Interviewer: The target is an HNH domain-containing protein from an unclassified Flammeovirga, possibly just one domain of it. The site is mostly helical, and the binder is a 65-residue minibinder.

Target sequence: MPKPDTIGICEMCEKKTELTFHHLIPKSTHKNKWFKKNFTKEEMIYSGINICRKCHNFIHQTYSEKELGRNFNTKEKILSDEKILKFVEWARKH

Starting binder: MDYELDEKVAIVERFFKEADDKEGYMFALIMAENVMSMVKESDYKKKKKLERRLRKLMKKIRKHL

A model of the two together, with the target as the first chain:
Amino acid sequence: MPKPDTIGICEMCEKKTELTFHHLIPKSTHKNKWFKKNFTKEEMIYSGINICRKCHNFIHQTYSEKELGRNFNTKEKILSDEKILKFVEWARKH
Amino acid sequence: MDYELDEKVAIVERFFKEADDKEGYMFALIMAENVMSMVKESDYKKKKKLERRLRKLMKKIRKHL
């Protein structure tokens, strides 16, 4: 069974745990005309944050891939969202 | 996109199964409602099937609230 590659501090909930990589510009948007105009290929491939599975799942359950890439394409924008902040606060307790 | 919506629903179902307190069930419902909005706005060919699946899930979650 593959092991997680990294254990560290989740950039959203701040728990020390197994991390996953979240692309700030989600992979499904990379062929989209608007995204190609607004981001370089390198930005789309390499811009990301390391977050736990629960936080990673929640943001994708809350916003579509296009919304994430258009409106939440930085860590600061993600952590400014009220829905996400409420989830993060809850996740820290669990 | 078609597979992605199915996976979003499956992820909410797993989160619900793992929930063990009222706040967890509240977040499961929030996620289900968010995914329902995405499904309703989509052109996904199996959209009505996903809506029905989500309605059943939401009913189950509400029983815990």
């Amino acid at each position: 069974m593959p092991k997680p590659d990294t254990i560290g501090i989740c950039e959203m909930c701040e728990k020390k745990t197994e991390l996953t990589f979240h692309h700030l510009i989600p992979k499904s948007t990379h062929k989209n005309k608007w995204f190609k105009k607004n981001f370089t290929k390198e930005e789309m491939i390499y811009s990301g944050i390391n977050i736990c599975r629960k936080c990673h799942n929640f943001i994708h359950q809350t916003y579509s891939e296009k919304e994430l890439g258009r409106n939440f394409n930085t860590k600061e924008k993600i952590l400014s969202d009220e829905k996400i902040l409420k989830f993060v606060e809850w996740a820290r307790k669990h | 996109m078609d597979y992605e919506l199915d996976e979003k629903v499956a992820i909410v179902e797993r989160f619900f199964k793992e929930a063990d307190d009222k706040e967890g069930y509240m977040f499961a419902l929030i996620m289900a409602e968010n995914v329902m909005s995405m499904v309703k706005e989509s052109d996904y060919k199996k959209k009505k099937k996903l809506e029905r699946r989500l309605r059943k899930l939401m009913k189950k979650i509400r029983k815990h609230l």

How do they meet?

Designer: Every structure and binding effect here is computed, not measured. The binder's first two helices cover target Asn57, Phe58, Gln61 and Thr62, along with an aromatic patch at Phe87 and Trp90. Target His60 and Glu65 offer polar contacts.

Interviewer: The starting design is the current lead, and the first round is G24Y+N34L, both in helix 2. Binder Gly24 grazes target Trp90, and binder Asn34 rests on target Thr62. What outcome would you anticipate?

Designer: A large predicted decline. The variant has no reliable pose, so its contacts are unknown. Either replacement might fit poorly, but I can't separate them.

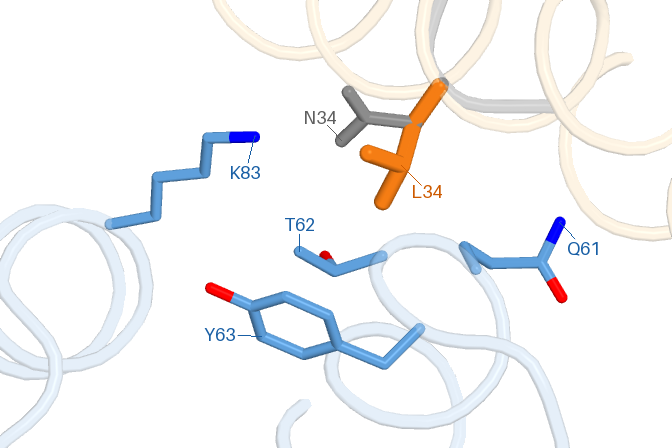
N34L is overlaid on the earlier pose, with the old side chain gray, the new one orange, and target Gln61, Thr62, Tyr63 and Lys83 blue. Here and below, any dashes link polar atoms that lie close in one sampled model; the text goes by what most predictions agree on, which may be fewer bonds.

Interviewer: M1Q+I30F changes the binder's opening loop and helix 2, where neither old residue has a steady target contact. True or false: it would outperform the current lead?

Designer: True, it is predicted to bind better, and both edits carry forward. Binder Phe30 meets target Phe58, Thr62 and Lys83, while binder Gln1 has no steady partner. Elsewhere, binder Asp2 reaches target Glu65, binder Val12 meets target Gln61, and binder Asp21 hydrogen-bonds to target Trp90. The broader contact may help, though neither edit can take sole credit.

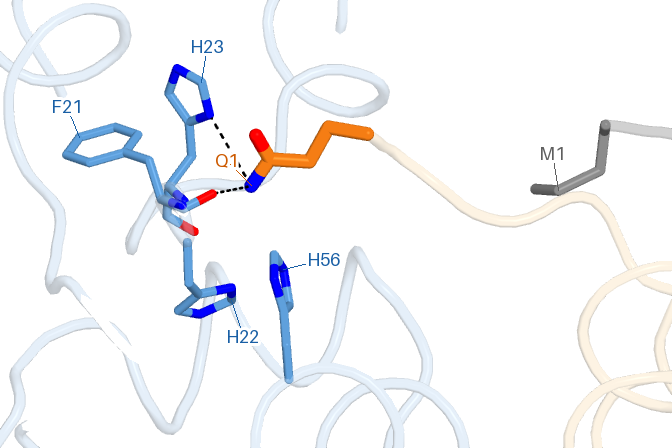
M1Q is shown with the old binder laid onto the new pose, near target Phe21, His22, His23 and His56.

Interviewer: In the binder's opening loop, Tyr3 now hydrogen-bonds to target Arg53 and Asn57 and leans on His60. Binder Glu23, in helix 2, lies against target Trp90. Does Y3L+E23D cost us anything?

Designer: Yes, much predicted binding is lost. Binder Asp23 keeps the contact, but Leu3 only brushes target Gln61 and Glu65, and binder Asp2, Val35 and Met38 each lose some packing. Leucine cannot replace tyrosine's side-chain hydrogen bonding, which may contribute.

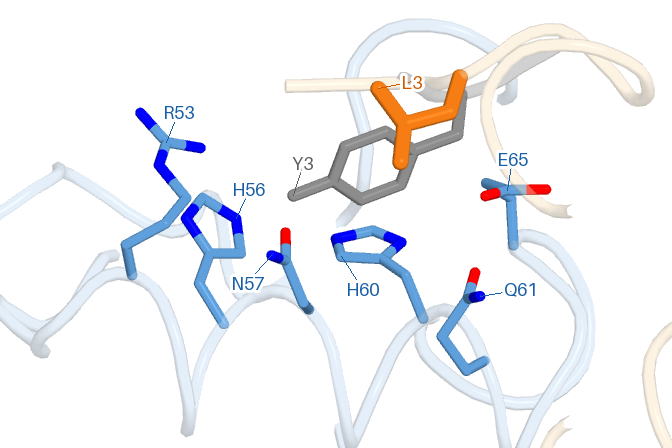
Y3L appears with target Arg53, Asn57, His60, Gln61 and Glu65.

Interviewer: Binder Ile11, in helix 1, sits against target Asn57 and Gln61. Binder Phe27, in helix 2, nestles among target Phe58, Lys86, Phe87 and Trp90. Claim: I11L+F27R and the current lead bind about equally. True or false?

Designer: False; the variant is predicted to bind far worse, with no dependable placement. Putting charged arginine into an aromatic cluster is a plausible cause, although leucine's different shape could matter too.

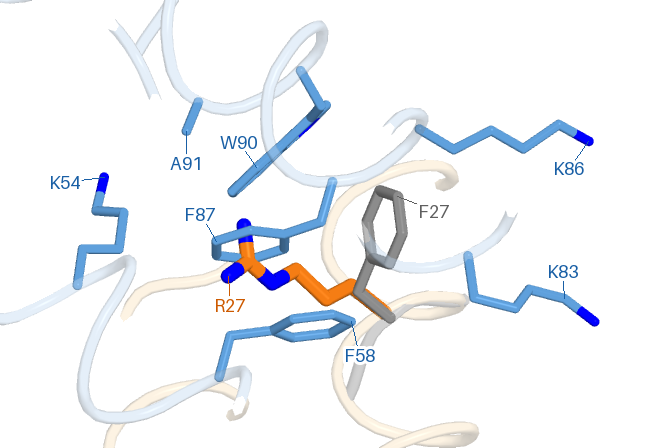
F27R is overlaid on the earlier pose, among target Phe58, Lys86, Phe87 and Trp90.

Interviewer: Binder Lys17, in helix 1, has no steady target contact, and Asn34 still rests on target Thr62. Does K17E+N34G weaken or strengthen binding?

Designer: It greatly strengthens predicted binding and becomes the current lead. Binder Glu17 has no steady partner, and Gly34 only skims target Gln61 and Thr62. However, binder Val35 gains a backbone-to-backbone hydrogen bond with target Gln61, which binder Met38 now touches too. Removing a side chain may let the helix settle closer, though the charge reversal could also contribute.

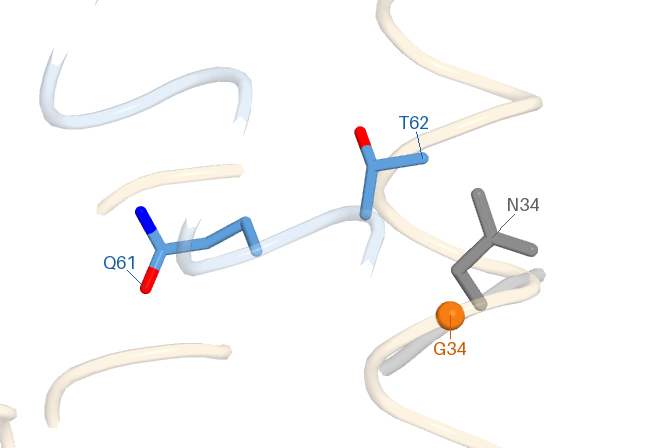
N34G is shown beside target Gln61 and Thr62.

Interviewer: Binder Phe15, in helix 1, contacts target Phe87 and Trp90, and binder Gly24 grazes that tryptophan. What would you expect from F15M+G24Y?

Designer: A steep decline in computed binding. Binder Tyr24 lies against target Trp90, but binder Met15 has no steady contact, and binder Asp21 loses its hydrogen bond to that tryptophan. The added ring apparently cannot compensate, and may itself disturb the patch.

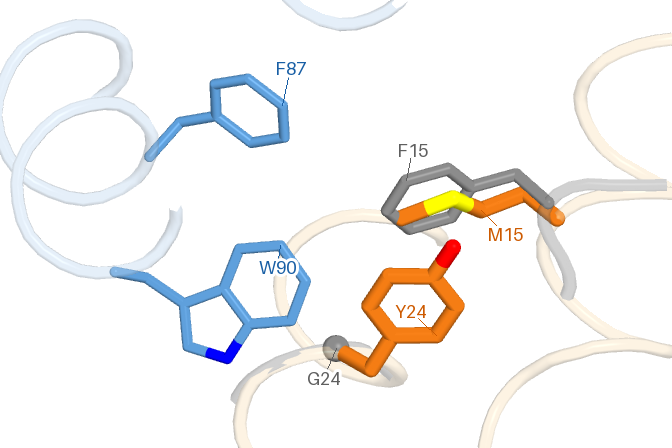
F15M+G24Y appears with target Phe87 and Trp90.

Interviewer: Binder Tyr3 now only brushes target Arg53, Asn57 and Gln61, while binder Ile11 sits against the latter two. True or false: Y3D+I11N would beat the current lead?

Designer: False, it is predicted to underperform. Binder Asp3 has no steady contact, and Asn11 scarcely reaches target Asn57 and Gln61. Binder Glu4 also comes near target Glu65, although a similar pairing of like charges at binder Asp2 disappears. Looser packing at position 11 may be part of the cost.

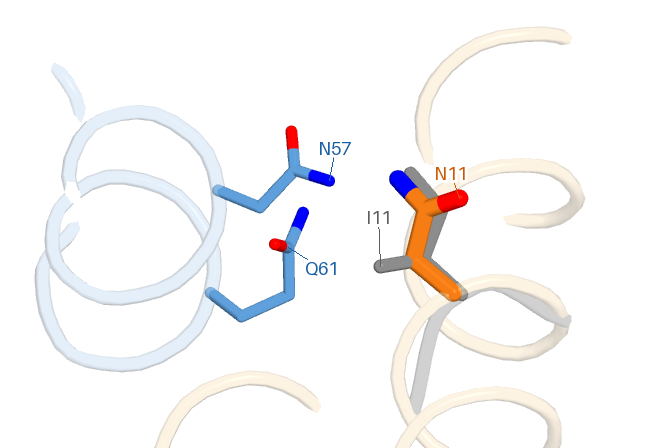
I11N is shown beside target Asn57 and Gln61.

Interviewer: F30I restores the binder's original residue where Phe30 now touches target Phe58 and Lys83. Does it cost any binding?

Designer: No, it gains predicted binding and becomes the current lead. Binder Ile30 touches only target Phe58, while binder Asp2 gains packing with target Pro26 and Lys27 and a hydrogen bond to the latter's backbone. The smaller side chain may let the binder seat better. An edit from a successful pair is worth revisiting alone.

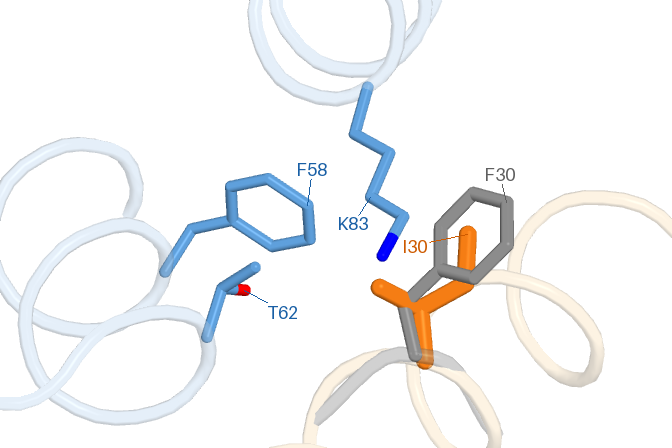
F30I appears with target Phe58, Thr62 and Lys83.

Interviewer: I11T changes the binder isoleucine lying against target Asn57 and Gln61. Claim: it binds about as well as the current lead. True or false?

Designer: False; modelled binding is far worse. Threonine keeps both partners, but binder Asp2 loses its hold on target Pro26 and Lys27. The local contacts don't explain so large a drop; perhaps the smaller, more polar side chain shifts the binder.

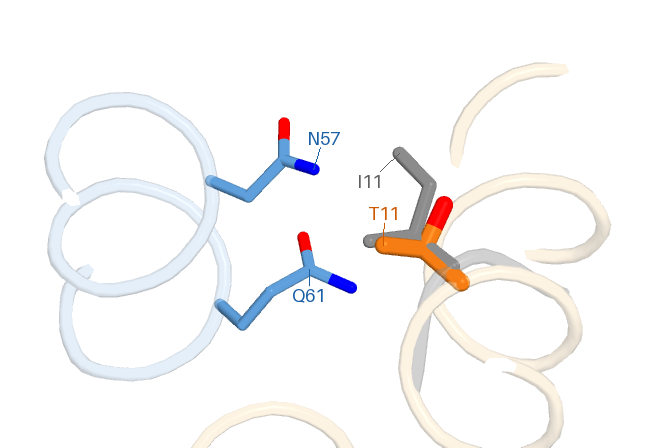
I11T is shown with target Asn57 and Gln61.

Interviewer: Binder Lys8, in helix 1, hydrogen-bonds to target Gln61 and the His60 backbone, lies along Gln61, and forms a salt bridge with Glu65. Binder Ile30 touches target Phe58. Does K8W+I30L strengthen or weaken binding?

Designer: It sharply weakens predicted binding, leaving no trustworthy pose. Bulky, uncharged tryptophan probably cannot reproduce lysine's polar network, though this round doesn't isolate it.

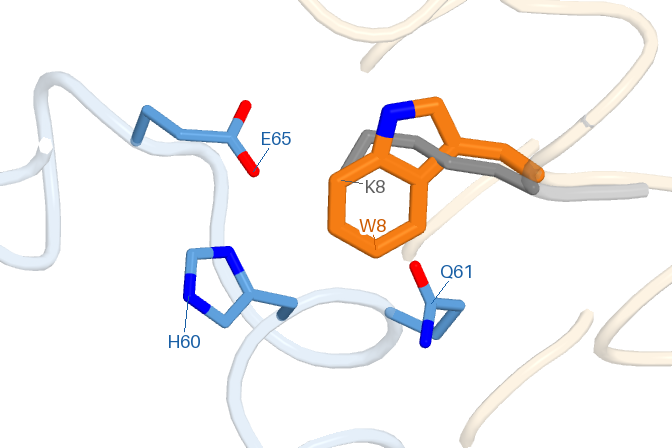
K8W is overlaid on the earlier pose, beside target His60, Gln61 and Glu65.

Interviewer: In helix 2, binder Met31 contacts target Phe58 and Gln61, and binder Gly34 skims target Gln61 and Thr62. What do you anticipate for M31F+G34W?

Designer: A large predicted decline, without a reliable bound arrangement. Two big rings may overcrowd the stretch where the backbones approach each other.

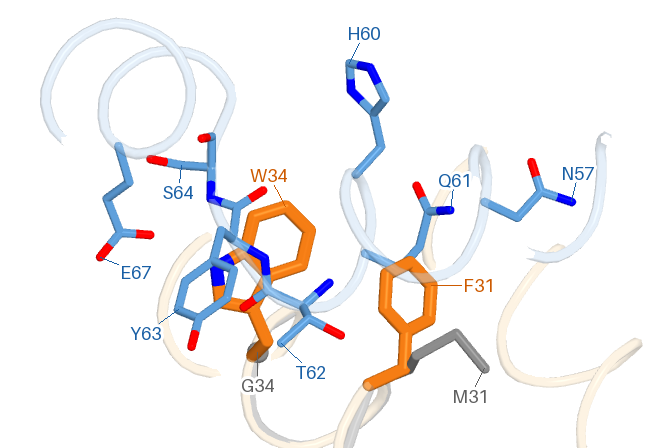
M31F+G34W is overlaid on the earlier pose, near target Asn57, His60, Gln61, Thr62 and Tyr63.

Interviewer: K8Q replaces the binder lysine linking target His60, Gln61 and Glu65. True or false: it would outperform the current lead?

Designer: False, it is expected to bind far worse. Binder Gln8 makes only a hydrogen bond from its backbone to target Gln61. The salt bridge goes, as do binder Asp2's contacts with target Pro26 and Lys27. This single edit suggests that polarity is not enough without lysine's charge and reach.

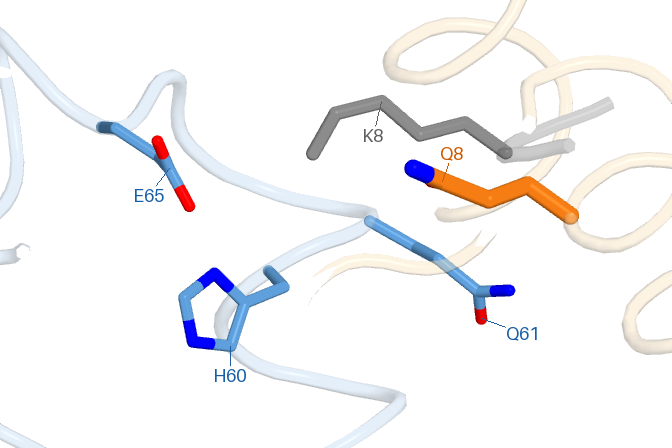
K8Q appears with target His60, Gln61 and Glu65.

Interviewer: In helix 2, binder Gly24 grazes target Trp90, while binder Val35 rests on target Gln61 and shares a backbone hydrogen bond with it. Is there a cost to G24I+V35I?

Designer: Yes, a large one in predicted binding. Binder Ile35 preserves both interactions, and Ile24 lies against target Trp90. Some contacts appear elsewhere, but binder Asp2 leaves target Pro26 and Lys27. Extra bulk may shift the pose, though the contacts give no clear explanation.

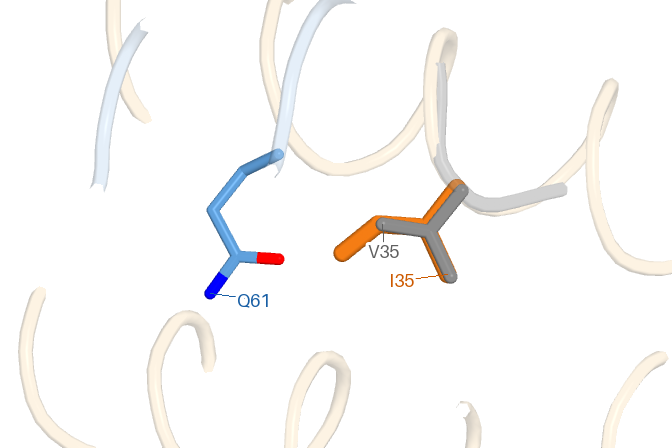
V35I is shown beside target Gln61.

Interviewer: Binder Glu23 touches target Trp90, and binder Met31 touches target Phe58 and Gln61. Claim: E23Q+M31F ties with the current lead. True or false?

Designer: False; computed binding is far worse, and no convincing pose emerges. Both pairs containing M31F behave this way, suggesting that flexible methionine fits better than a rigid ring, but neither isolates it.

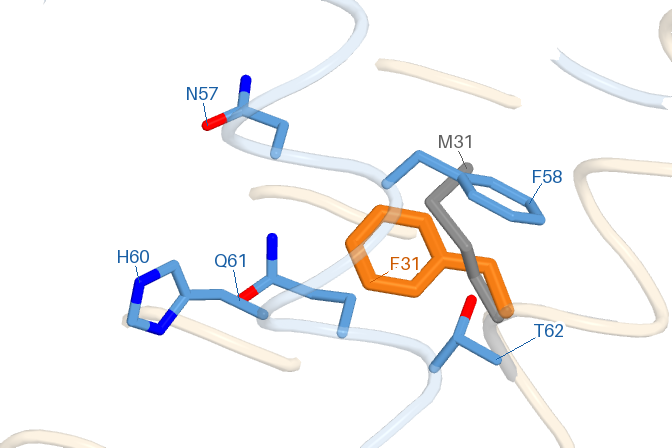
M31F is overlaid on the earlier pose, near target Asn57, Phe58, His60, Gln61 and Thr62.

Interviewer: Binder Asp2, in the opening loop, touches target Pro26, Lys27, Ser28 and the like-charged Glu65, hydrogen-bonding to Lys27 and Ser28. Binder Ile11 meets target Asn57 and Gln61. Does D2H+I11T weaken or strengthen binding?

Designer: It greatly weakens predicted binding. Binder His2 has no steady contact, Thr11 keeps its partners, and Lys8 loses its salt bridge to target Glu65. I11T alone already causes a large drop, so histidine's share is unclear.

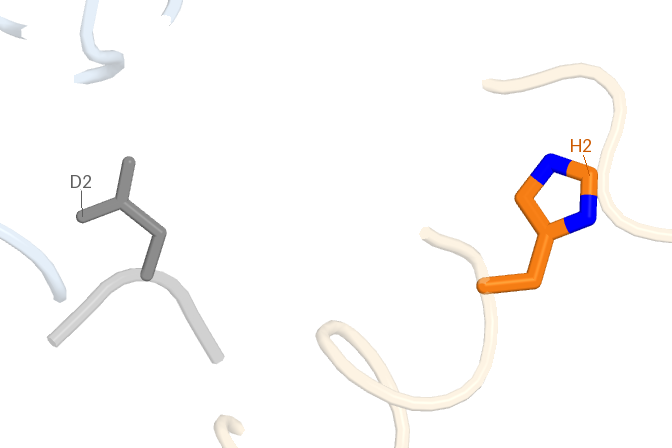
D2H is shown with the old binder laid onto the new pose and no target residue near enough to draw.

Interviewer: Binder Phe27 sits among target Phe58, Lys86, Phe87 and Trp90. What outcome would you expect from F27Y?

Designer: Essentially no predicted change, so the current lead stays. Tyrosine keeps those partners and adds a hydrogen bond to the backbone of target Lys86. The ring probably does the work, while the new bond may only repay the cost of taking the hydroxyl out of water.

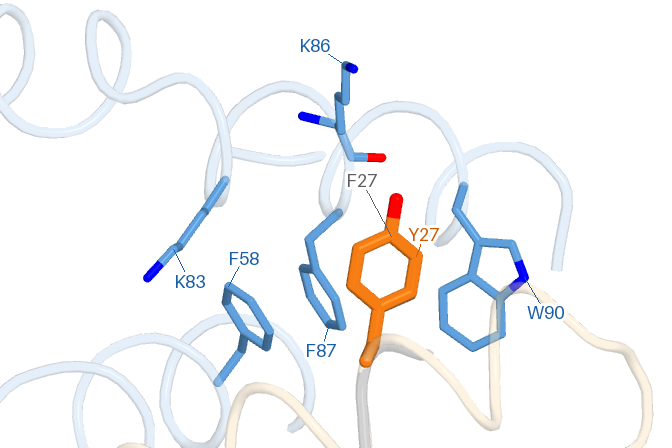
F27Y appears among target Phe58, Lys83, Lys86, Phe87 and Trp90.

Interviewer: Binder Asp2 holds target Pro26, Lys27 and Ser28 near Glu65, and binder Ile11 rests on target Asn57 and Gln61. True or false: D2K+I11S would beat the current lead?

Designer: False, it falls far behind in predicted binding. Binder Ser11 hydrogen-bonds to target Gln61, but binder Lys2 finds no steady partner, and binder Lys8 loses its salt bridge. The new bond seemingly cannot offset the lost packing and loop contacts.

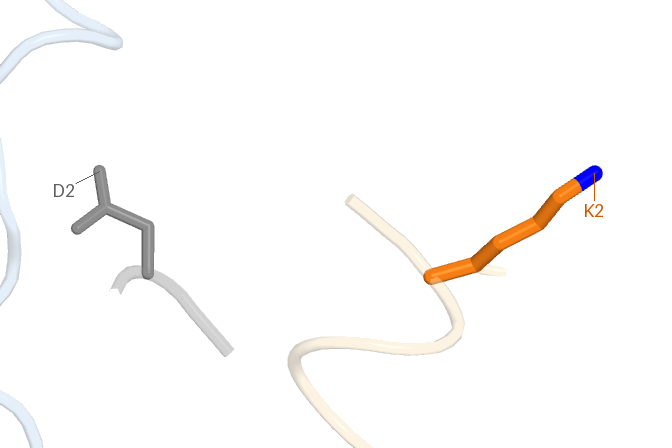
D2K is shown with the old binder laid onto the new pose and no target residue within drawing range.

Interviewer: Binder Ile30 touches target Phe58. Does I30L alone cost us anything?

Designer: No, predicted binding holds about level, and the current lead is kept. Leucine touches target Lys83 instead, so either aliphatic side chain seems adequate. That points to K8W as the likely problem in the earlier pair.

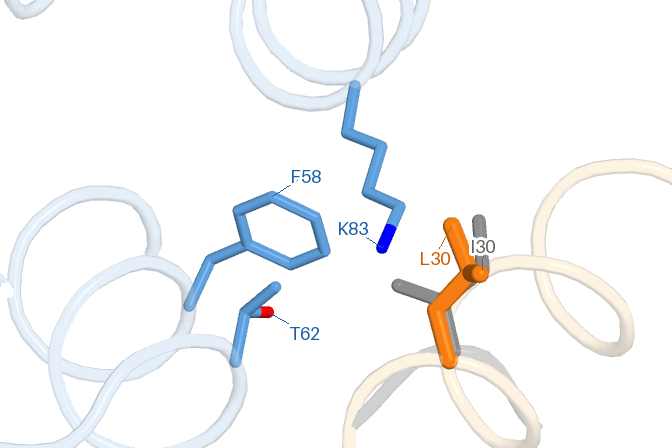
I30L appears with target Phe58, Thr62 and Lys83.

Interviewer: I11A shortens the binder side chain lying against target Asn57 and Gln61. Claim: the variant and the current lead bind about equally. True or false?

Designer: False; the variant is predicted to bind far worse. Alanine hardly reaches target Gln61, and binder Asp2 loses target Pro26 and Lys27. Isoleucine's bulk and shape probably help seat helix 1.

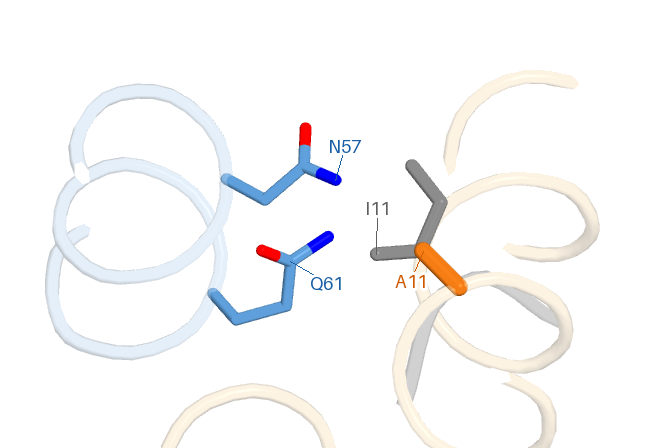
I11A is shown beside target Asn57 and Gln61.

Interviewer: Which design is best overall?

Designer: The one carrying M1Q+K17E+N34G, with position 30 back at isoleucine. It is predicted to bind far better than the start, with a confident interface in which binder Gln1 hydrogen-bonds to target Arg53.

Final binder: QDYELDEKVAIVERFFEEADDKEGYMFALIMAEGVMSMVKESDYKKKKKLERRLRKLMKKIRKHL

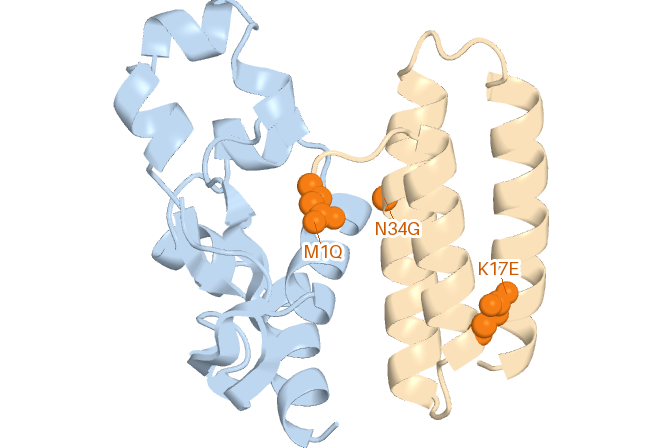
The final complex shows the target pale blue, the binder pale orange, and side chains that differ from the start as orange spheres.

Interviewer: What does this target want from a binder?

Designer: The predictions favor a close fit around target Gln61. Single edits give the clearest support to binder Lys8, long and positive enough to reach target Glu65, and binder Ile11, branched and hydrophobic against target Asn57 and Gln61.

They also favor aromatic rings at binder positions 15 and 27 against target Phe87 and Trp90, with phenylalanine or tyrosine serving at 27. Binder position 30 suits isoleucine or leucine. Paired edits suggest, less firmly, keeping the binder's flexible Met31, compact Val35, glycines at 24 and 34, and Asp2 for hydrogen bonds to target Lys27 and Ser28.

In the binder, the predictions argue against neutralizing position 8, making 11 smaller or polar, putting charge at 27, or adding bulk at 24, 31 or 34, where helix 2 seems to need room to lie close.